# A minibinder against an HK97 gp10 family phage protein

The target was an HK97 gp10 family phage protein.

Target sequence: MSKEKQLEIIGDELDSLMQRVTANHIRAGQKASGRTLQSIRKQISDAGGVLLGRAYFGVLETGRKPGPVPGGFRFVILKWMKDKGISASPIPYVREPSARWKPKYTPQERGDLSLAGAIAYRIRKEGTSLYRNGGRDDIYSNEIPRTVENILDRIMTVFAKDVESININSINEEGSD

Starting binder: SLKEFLEEKGFEVLEYNRGGLAFAELVTEHGYIFRVLLLDDPELAKEFVEEVLEEFNEEVKEDEAQ

Backbone model:
């Protein structure tokens, strides 16, 4: 099977995935942030494809099993908190800012990041509330594995046709072994 | 190996060498997720992944500057 055919299959299926996720989100009545919709994109090269999107499309809407979380997960939660209007109490600094020490975060940001970290930790240990309460069928989470299986099935189907063509030629040539 | 490369970059490898493909995911600290589907050409795949991550890092820098 040619590399060009494999890349065509990957491209087609990623395009279909992007359309289905967008449609599912709209059908569910969920207002996507403008950045999330604008940042869903596909890139194709001779090496394969990539789909870039915002992480909270899947994890925070569908529930997550207990287990390791990727680096930076607390910032995904922080974005979710902002979108939901959730904030924590500010955490004041013990030491006053000065020319030699200028903290990266305001007391409010400290509080929010601390809460996001606690939520991330609980998700790692116990899973999300949605997961623990049974979850719902995830239009987004199911779409990714389905797309991967579709790509694999289409690639394997092309391989099977190629093998059948070879077998036909071998039969006609009276090859035996 | 491509799997070791992806894991070193922080990807979680979900499928490897199935149908000639590698499938992996990376969630960034800025709340984005990369999903890569890579053909069995490790040198091109590594170059592609590095290029995509580099482009993304430049976009994040531009966003943070605003």
């Amino acid at each position: 099977m040619s590399k060009e055919k494999q890349l065509e299959i990957i491209g087609d299926e990623l395009d279909s995935l992007m359309q289905r996720v967008t449609a599912n989100h709209i059908r569910a009545g969920q207002k996507a942030s403008g950045r999330t919709l604008q940042s869903i994109r596909k890139q194709i090269s001779d090496a394969g494809g990539v789909l870039l999107g915002r992480a909270y499309f899947g994890v925070l809407e569908t529930g997550r099993k207990p287990g390791p979380v990727p680096g930076g997960f607390r910032f995904v939660i922080l974005k979710w908190m902002k979108d939901k209007g959730i904030s924590a109490s500010p955490i004041p600094y013990v030491r006053e800012p000065s020319a030699r020490w200028k903290p990266k975060y305001t007391p409010q940001e400290r509080g929010d990041l601390s809460l996001a970290g606690a939520i991330a930790y609980r998700i790692r240990k116990e899973g999300t509330s949605l997961y623990r309460n049974g979850g719902r069928d995830d239009i987004y989470s199911n779409e990714i594995p389905r797309t991967v299986e579709n790509i694999l099935d289409r690639i394997m189907t092309v391989f099977a046709k190629d093998v059948e063509s070879i077998n036909i030629n071998s039969i006609n040539e009276e090859g035996s072994d | 190996s491509l799997k070791e490369f992806l894991e070193e970059k922080g990807f979680e490898v979900l499928e490897y060498n199935r149908g000639g493909l590698a499938f992996a995911e990376l969630v960034t600290e800025h709340g984005y997720i990369f999903r890569v589907l890579l053909l069995d050409d490790p040198e091109l795949a590594k170059e592609f992944v590095e290029e995509v991550l580099e482009e993304f890092n430049e976009e994040v820098k531009e966003d943070e500057a605003q």

None of these binders was made or assayed, so every structure and every effect on binding is a computed prediction.

## The binder's sheet and second helix

Carrying R18→D, the binder of round 1 was probably weaker than the starting design, which remained the reference. In the binder's first strand, R18 had formed a salt bridge with target E149 and lain against target L152. The variant could not be placed reliably, but aspartate would presumably repel that glutamate and be too short to cover the leucine.

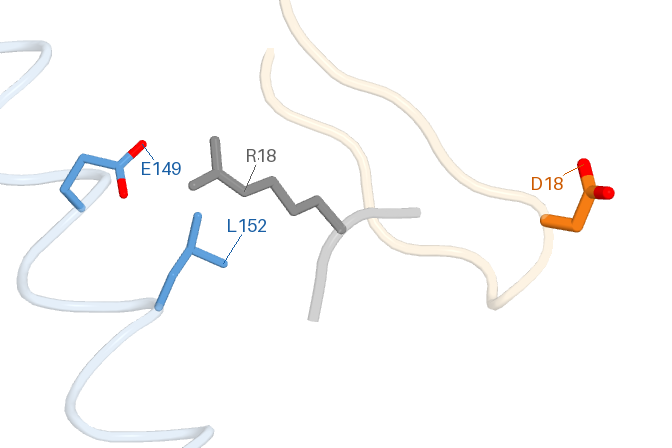
R18→D laid onto the earlier pose near target E149 and L152, with the old side chain gray, the new one orange and target residues blue. Dashes in these pictures mark polar contacts in a single prediction; some don't hold up in repeat predictions, and the text doesn't count them.

In round 2, the R35→D variant's engagement with the target likely fell steeply. R35, in the binder's third strand, had made a backbone hydrogen bond with target L51 and rested its side chain on target I144. No trustworthy complex emerged, perhaps because a short carboxylate is costly to bury beside that hydrophobic surface.

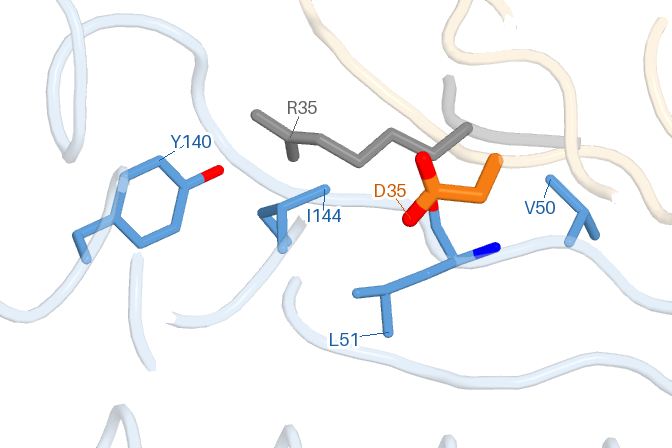
R35→D laid onto the earlier pose near target V50, L51, Y140 and I144.

Scoring F34→I in round 3 suggested essentially unchanged binding, and the reference stayed. Both side chains lay against target L52, so in this arrangement a branched aliphatic group seemed to serve as well as a ring.

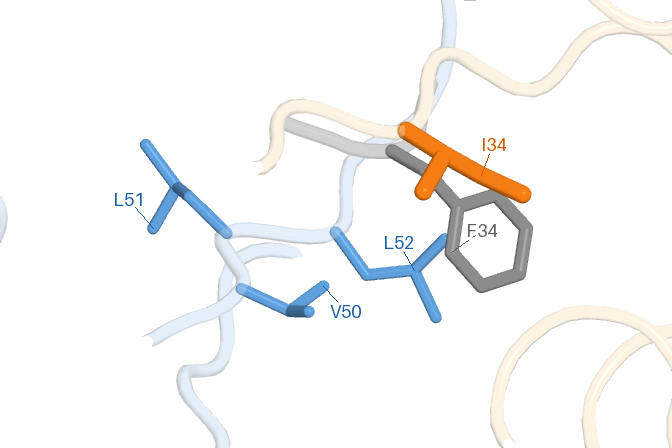
F34→I with target V50, L51 and L52.

With L21→M, the binder of round 4 was probably far weaker. From the second strand, L21 had nestled against L152 and I155 on a target helix. Methionine is also hydrophobic, but its flexible, unbranched chain may have fitted less well. The variant's placement was too uncertain to confirm this.

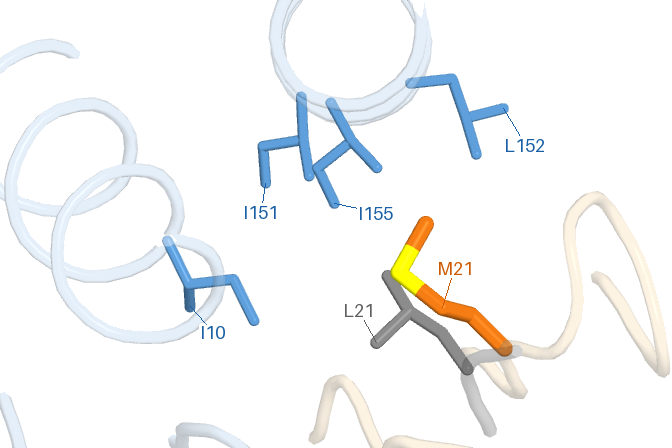
L21→M with target I10, I151, L152 and I155.

Round 5 brought A45→E + D63→L, and engagement likely dropped sharply. Both positions lay in the binder's second helix, where A45 had only grazed target A47 and D63 had no consistent partner. The variant gave no reliable complex, and such sparse contacts neither explained the loss nor singled out a substitution.

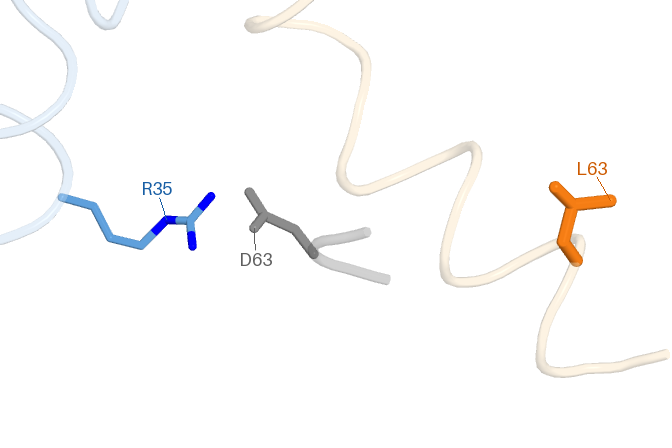
D63→L laid onto the earlier pose near the target's R35.

## The third strand and its neighbors

For R35→H, round 6 suggested binding much like that of the reference, which was retained. Histidine kept the backbone bond to target L51 and the contact with I144, and also reached target Y140, while nearby contacts were traded. Taken with the aspartate result, this implied that the site could do without arginine but disliked an acid.

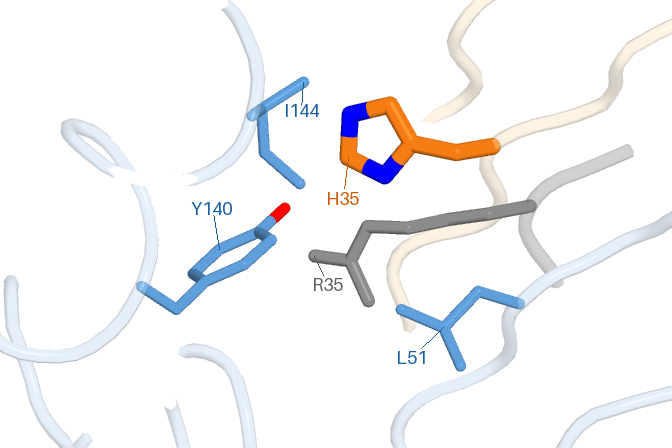
R35→H with target L51, Y140 and I144.

Carrying L37→F, the binder of round 7 was probably stronger, and it became the reference. L37 had contributed just a backbone hydrogen bond to target G49. Phenylalanine kept that bond and extended to target I10, L14, V148 and I151. Filling this hydrophobic space between helices apparently outweighed the loss of binder L21's contact with target I155.

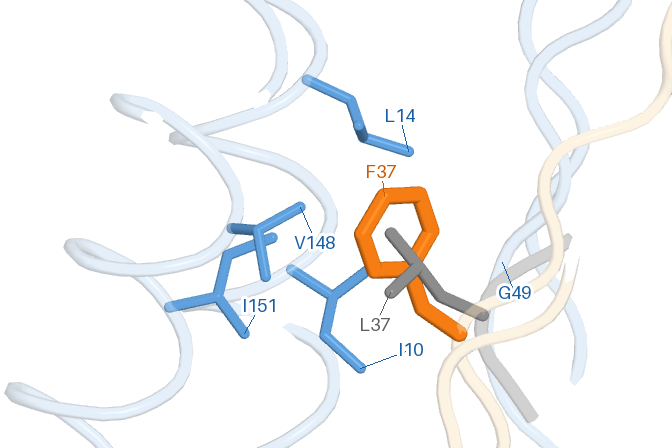
L37→F with target I10, L14, G49, V148 and I151.

The V36→Y variant's engagement likely faded in round 8. Tyrosine sat on target V50 as valine had, finding no new partner, and binder Y32 lost its hydrogen bond to target R54. The extra bulk may have disturbed the way the strand lay.

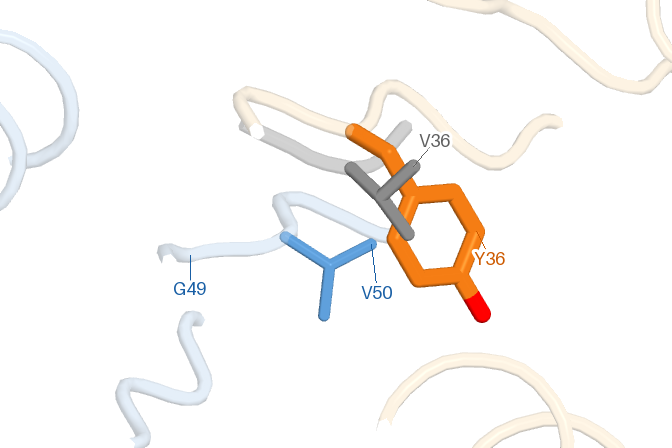
V36→Y with target G49 and V50.

Round 9 suggested no real change in binding for F23→Y, which was not carried forward. Either ring covered target V148 from the second strand, so the hydroxyl seemed to be tolerated. Binder L21 regained target I155 and binder R35 leaned on target L51, to no evident benefit.

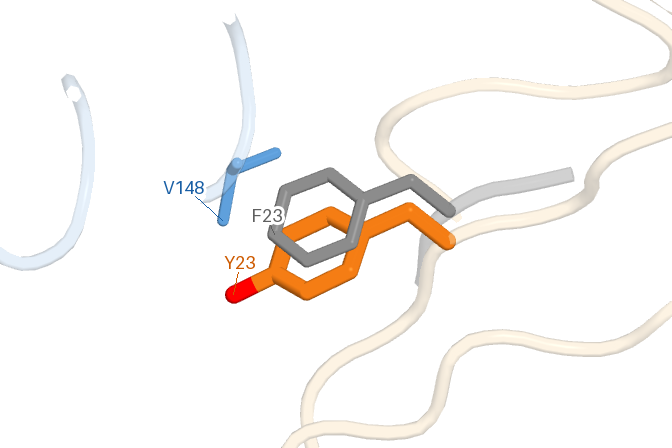
F23→Y with target V148.

With F37→L + E59→W in round 10, the binder was probably weaker. Leucine held the backbone bond to target G49 but gave up the ring's hydrophobic contacts. In the second helix, tryptophan exchanged a salt bridge with target R41 for packing against target S39, R41, L52 and G53. Reversing round 7 plausibly cost something, though the tryptophan's own effect could not be separated.

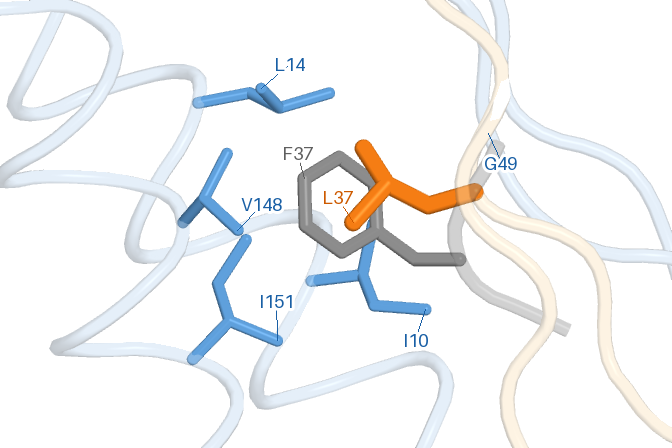
F37→L with target I10, L14, G49, V148 and I151.

Engagement likely declined for E15→S + F34→W in round 11. Serine removed a first-strand negative charge near target E149 and made no lasting contact itself. Tryptophan only brushed target V50 and L51, and neither it nor binder Y32 still covered target L52. That lost packing may have outweighed any relief of repulsion, but neither substitution was tried alone.

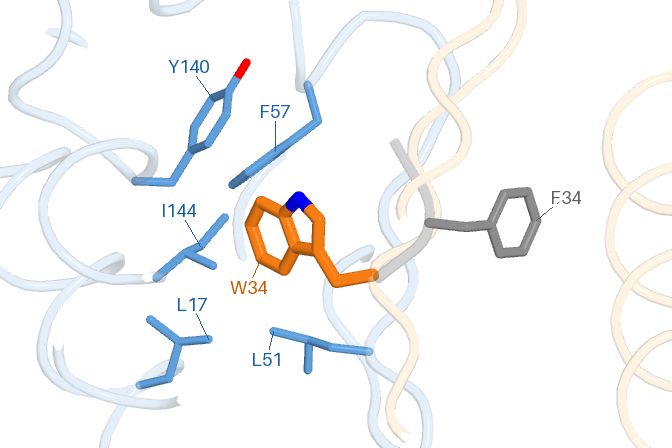
F34→W, with the old binder laid onto the new pose, near target L17, L51, F57, Y140 and I144.

Scoring F34→M in round 12 suggested poorer binding. Methionine kept target L52 and added V50, but binder Y32 came away from target L52 and binder F48 from target Q43. Since isoleucine had been tolerated, a flexible chain perhaps supported its neighbors less well than a branched or aromatic one.

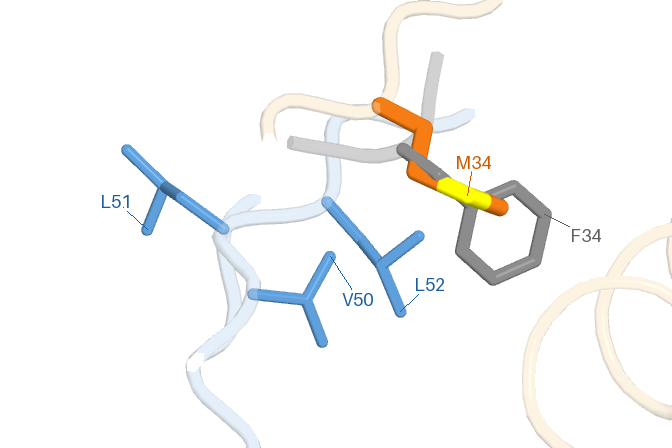
F34→M with target V50, L51 and L52.

## The first strand, loops and second helix

Carrying E15→D, the binder of round 13 was probably stronger, and it took over as the reference. The shorter acid still lay near target E149, so the local contacts did not explain the gain. The binder as a whole moved, however. Its F23 added target I151 and L152 and its L21 recovered target I155, while its G31 lost a backbone bond to target A55 and its Y32 let go of target L52 and R54. The third strand appeared to have slipped by one residue along the target's strand, which would change the direction its side chains faced.

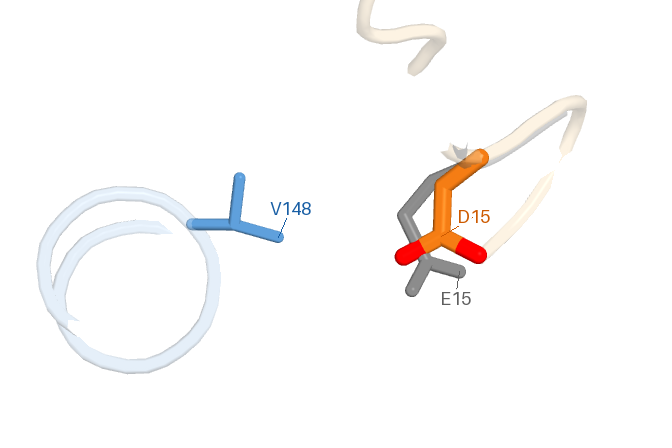
E15→D, with the old binder laid onto the new pose, near target V148.

In round 14, the E29→K variant's engagement likely weakened. The loop glutamate had skimmed target Y56 and V59, and lysine found no regular partner. The binder moved again, restoring the G31 and Y32 contacts given up in round 13 and pulling F23 off target I151 and L152. The loss more plausibly reflected this repositioning than any bond at position 29.

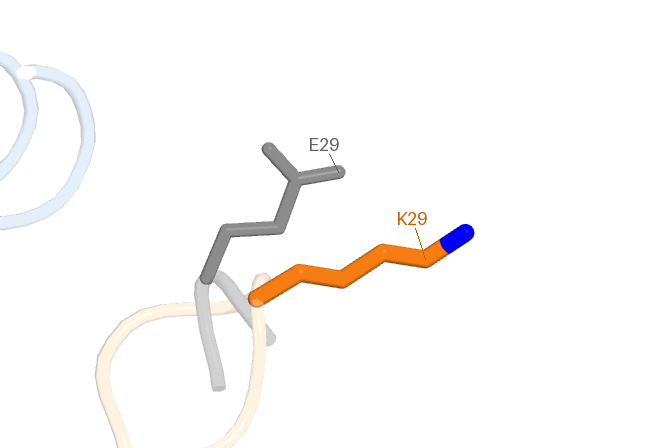
E29→K, with the old binder laid onto the new pose and no target residue close enough to draw.

Round 15 suggested much poorer binding for D40→E + F56→W. The loop's salt bridge from D40 to target K3 disappeared, and the ring at binder position 56 moved from target R54 to L52. The earlier strand pairing returned, with binder I33 bonded to target G53, and binder L21 and F23 lost contacts on the target helix. Either substitution could have driven this.

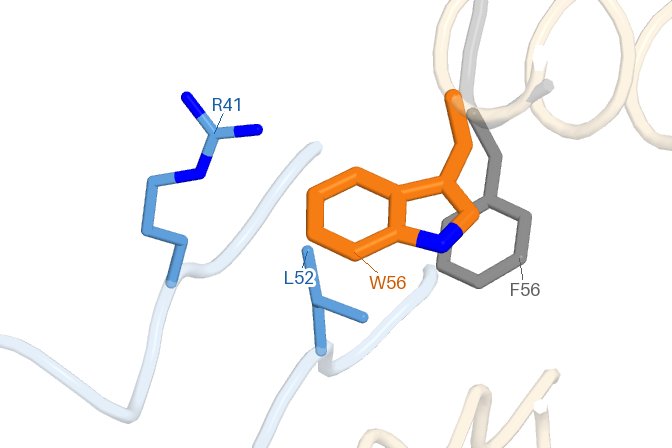
F56→W, with the old binder laid onto the new pose, near target R41 and L52.

## The strand pairing

With E29→K + R35→M, the binder of round 16 was probably stronger and became the reference. K29 only glanced off target A55 and V59. Position 35 by then faced target V50, and methionine kept arginine's contact there, offering a nonpolar partner without a charge. Because E29→K alone had fared worse, methionine was the likelier source of the gain, though it was never tried alone and the two may have acted together.

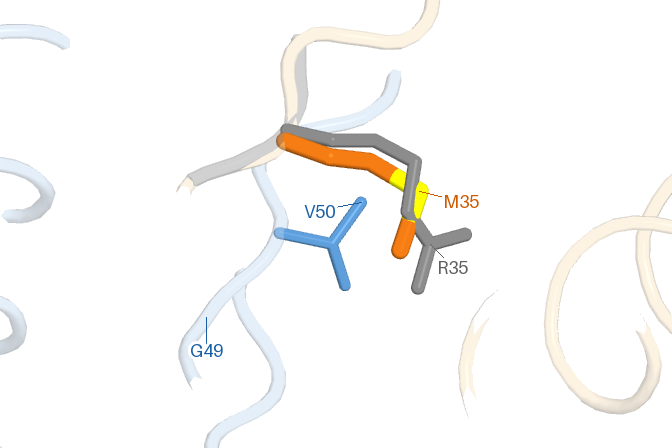
R35→M with target G49 and V50.

Engagement likely fell a long way for F34→M + V52→F in round 17. In the slipped arrangement, binder F34 had been tucked among target L14, L17, I144 and V148, with a backbone bond to target L51. Methionine touched only target L52. In the second helix, F52 spread from target V50 to Q43 and L52, while the binder shifted and its H30 and Y32 lost their backbone bonds. Vacating the hydrophobic space was a plausible cause, although the bulkier F52 may have contributed.

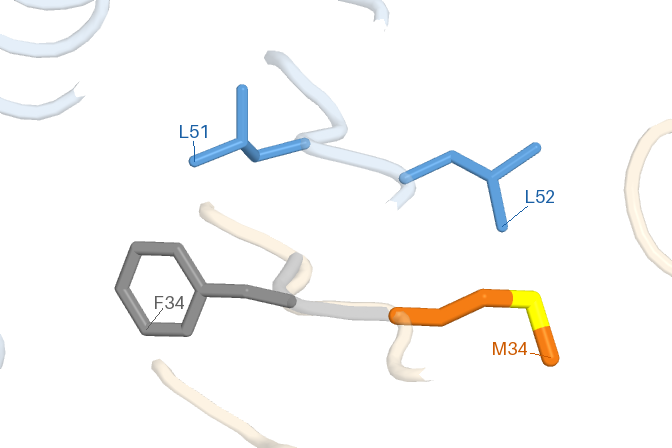
F34→M, with the old binder laid onto the new pose, near target L51 and L52.

Scoring I33→W in round 18 suggested far poorer binding. Isoleucine had made only light contact with target V50, L51 and L52. Tryptophan lodged against target L51, F57 and Y140 and formed a backbone bond with target G53, but the binder moved. Its H30 lost target A55, and its Y32 lost target G53 and Y140. The large ring seemed to gain its contacts by forcing a less favorable strand pairing.

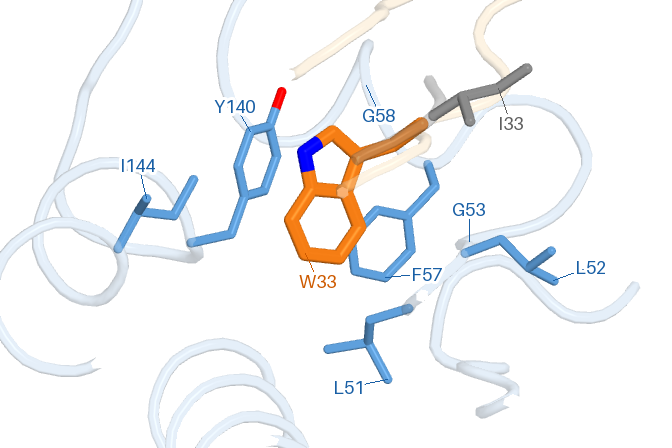
I33→W, with the old binder laid onto the new pose, near target L51, L52, G53, F57, G58, Y140 and I144.

## The whole interface

The best design was the reference from round 16, carrying E15→D + E29→K + R35→M + L37→F. It was predicted to bind far better than the starting design, with a confidently modelled interface.

Final binder: SLKEFLEEKGFEVLDYNRGGLAFAELVTKHGYIFMVFLLDDPELAKEFVEEVLEEFNEEVKEDEAQ

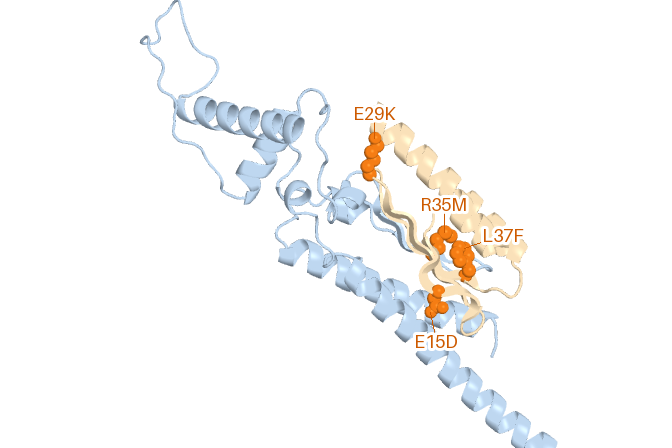
The final complex, with the target pale blue, the binder pale orange and the side chains that differ from the start as orange spheres.

The predictions favored a binder that extended the target's sheet, with the backbones of binder H30, Y32, F34, V36 and L38 bonded to target A55, G53, L51, G49 and A47, respectively. They also favored an aromatic ring in the hydrophobic space by target L14 and V148. F37 supplied it at first, but F34 did so in the final model, where F37 had no notable contact. Around it, binder L21 and F23 covered the target helix from V148 to I155, binder V36 and L38 met target I10, and binder M35, F48 and V52 gathered on target V50. Leucine suited position 21, and either phenylalanine or tyrosine served at 23.

At the edges, the models paired opposite charges: binder R18 with target E149, binder D40 with target K3, and the binder's E55, E59 and D63 with target R41 and R54. The predictions argued against aspartate at binder positions 18 and 35, methionine at 21 and 34, tryptophan at 33 and tyrosine at 36. Added bulk was favored where it filled hydrophobic space, and disfavored where it pulled the strand out of its preferred pairing.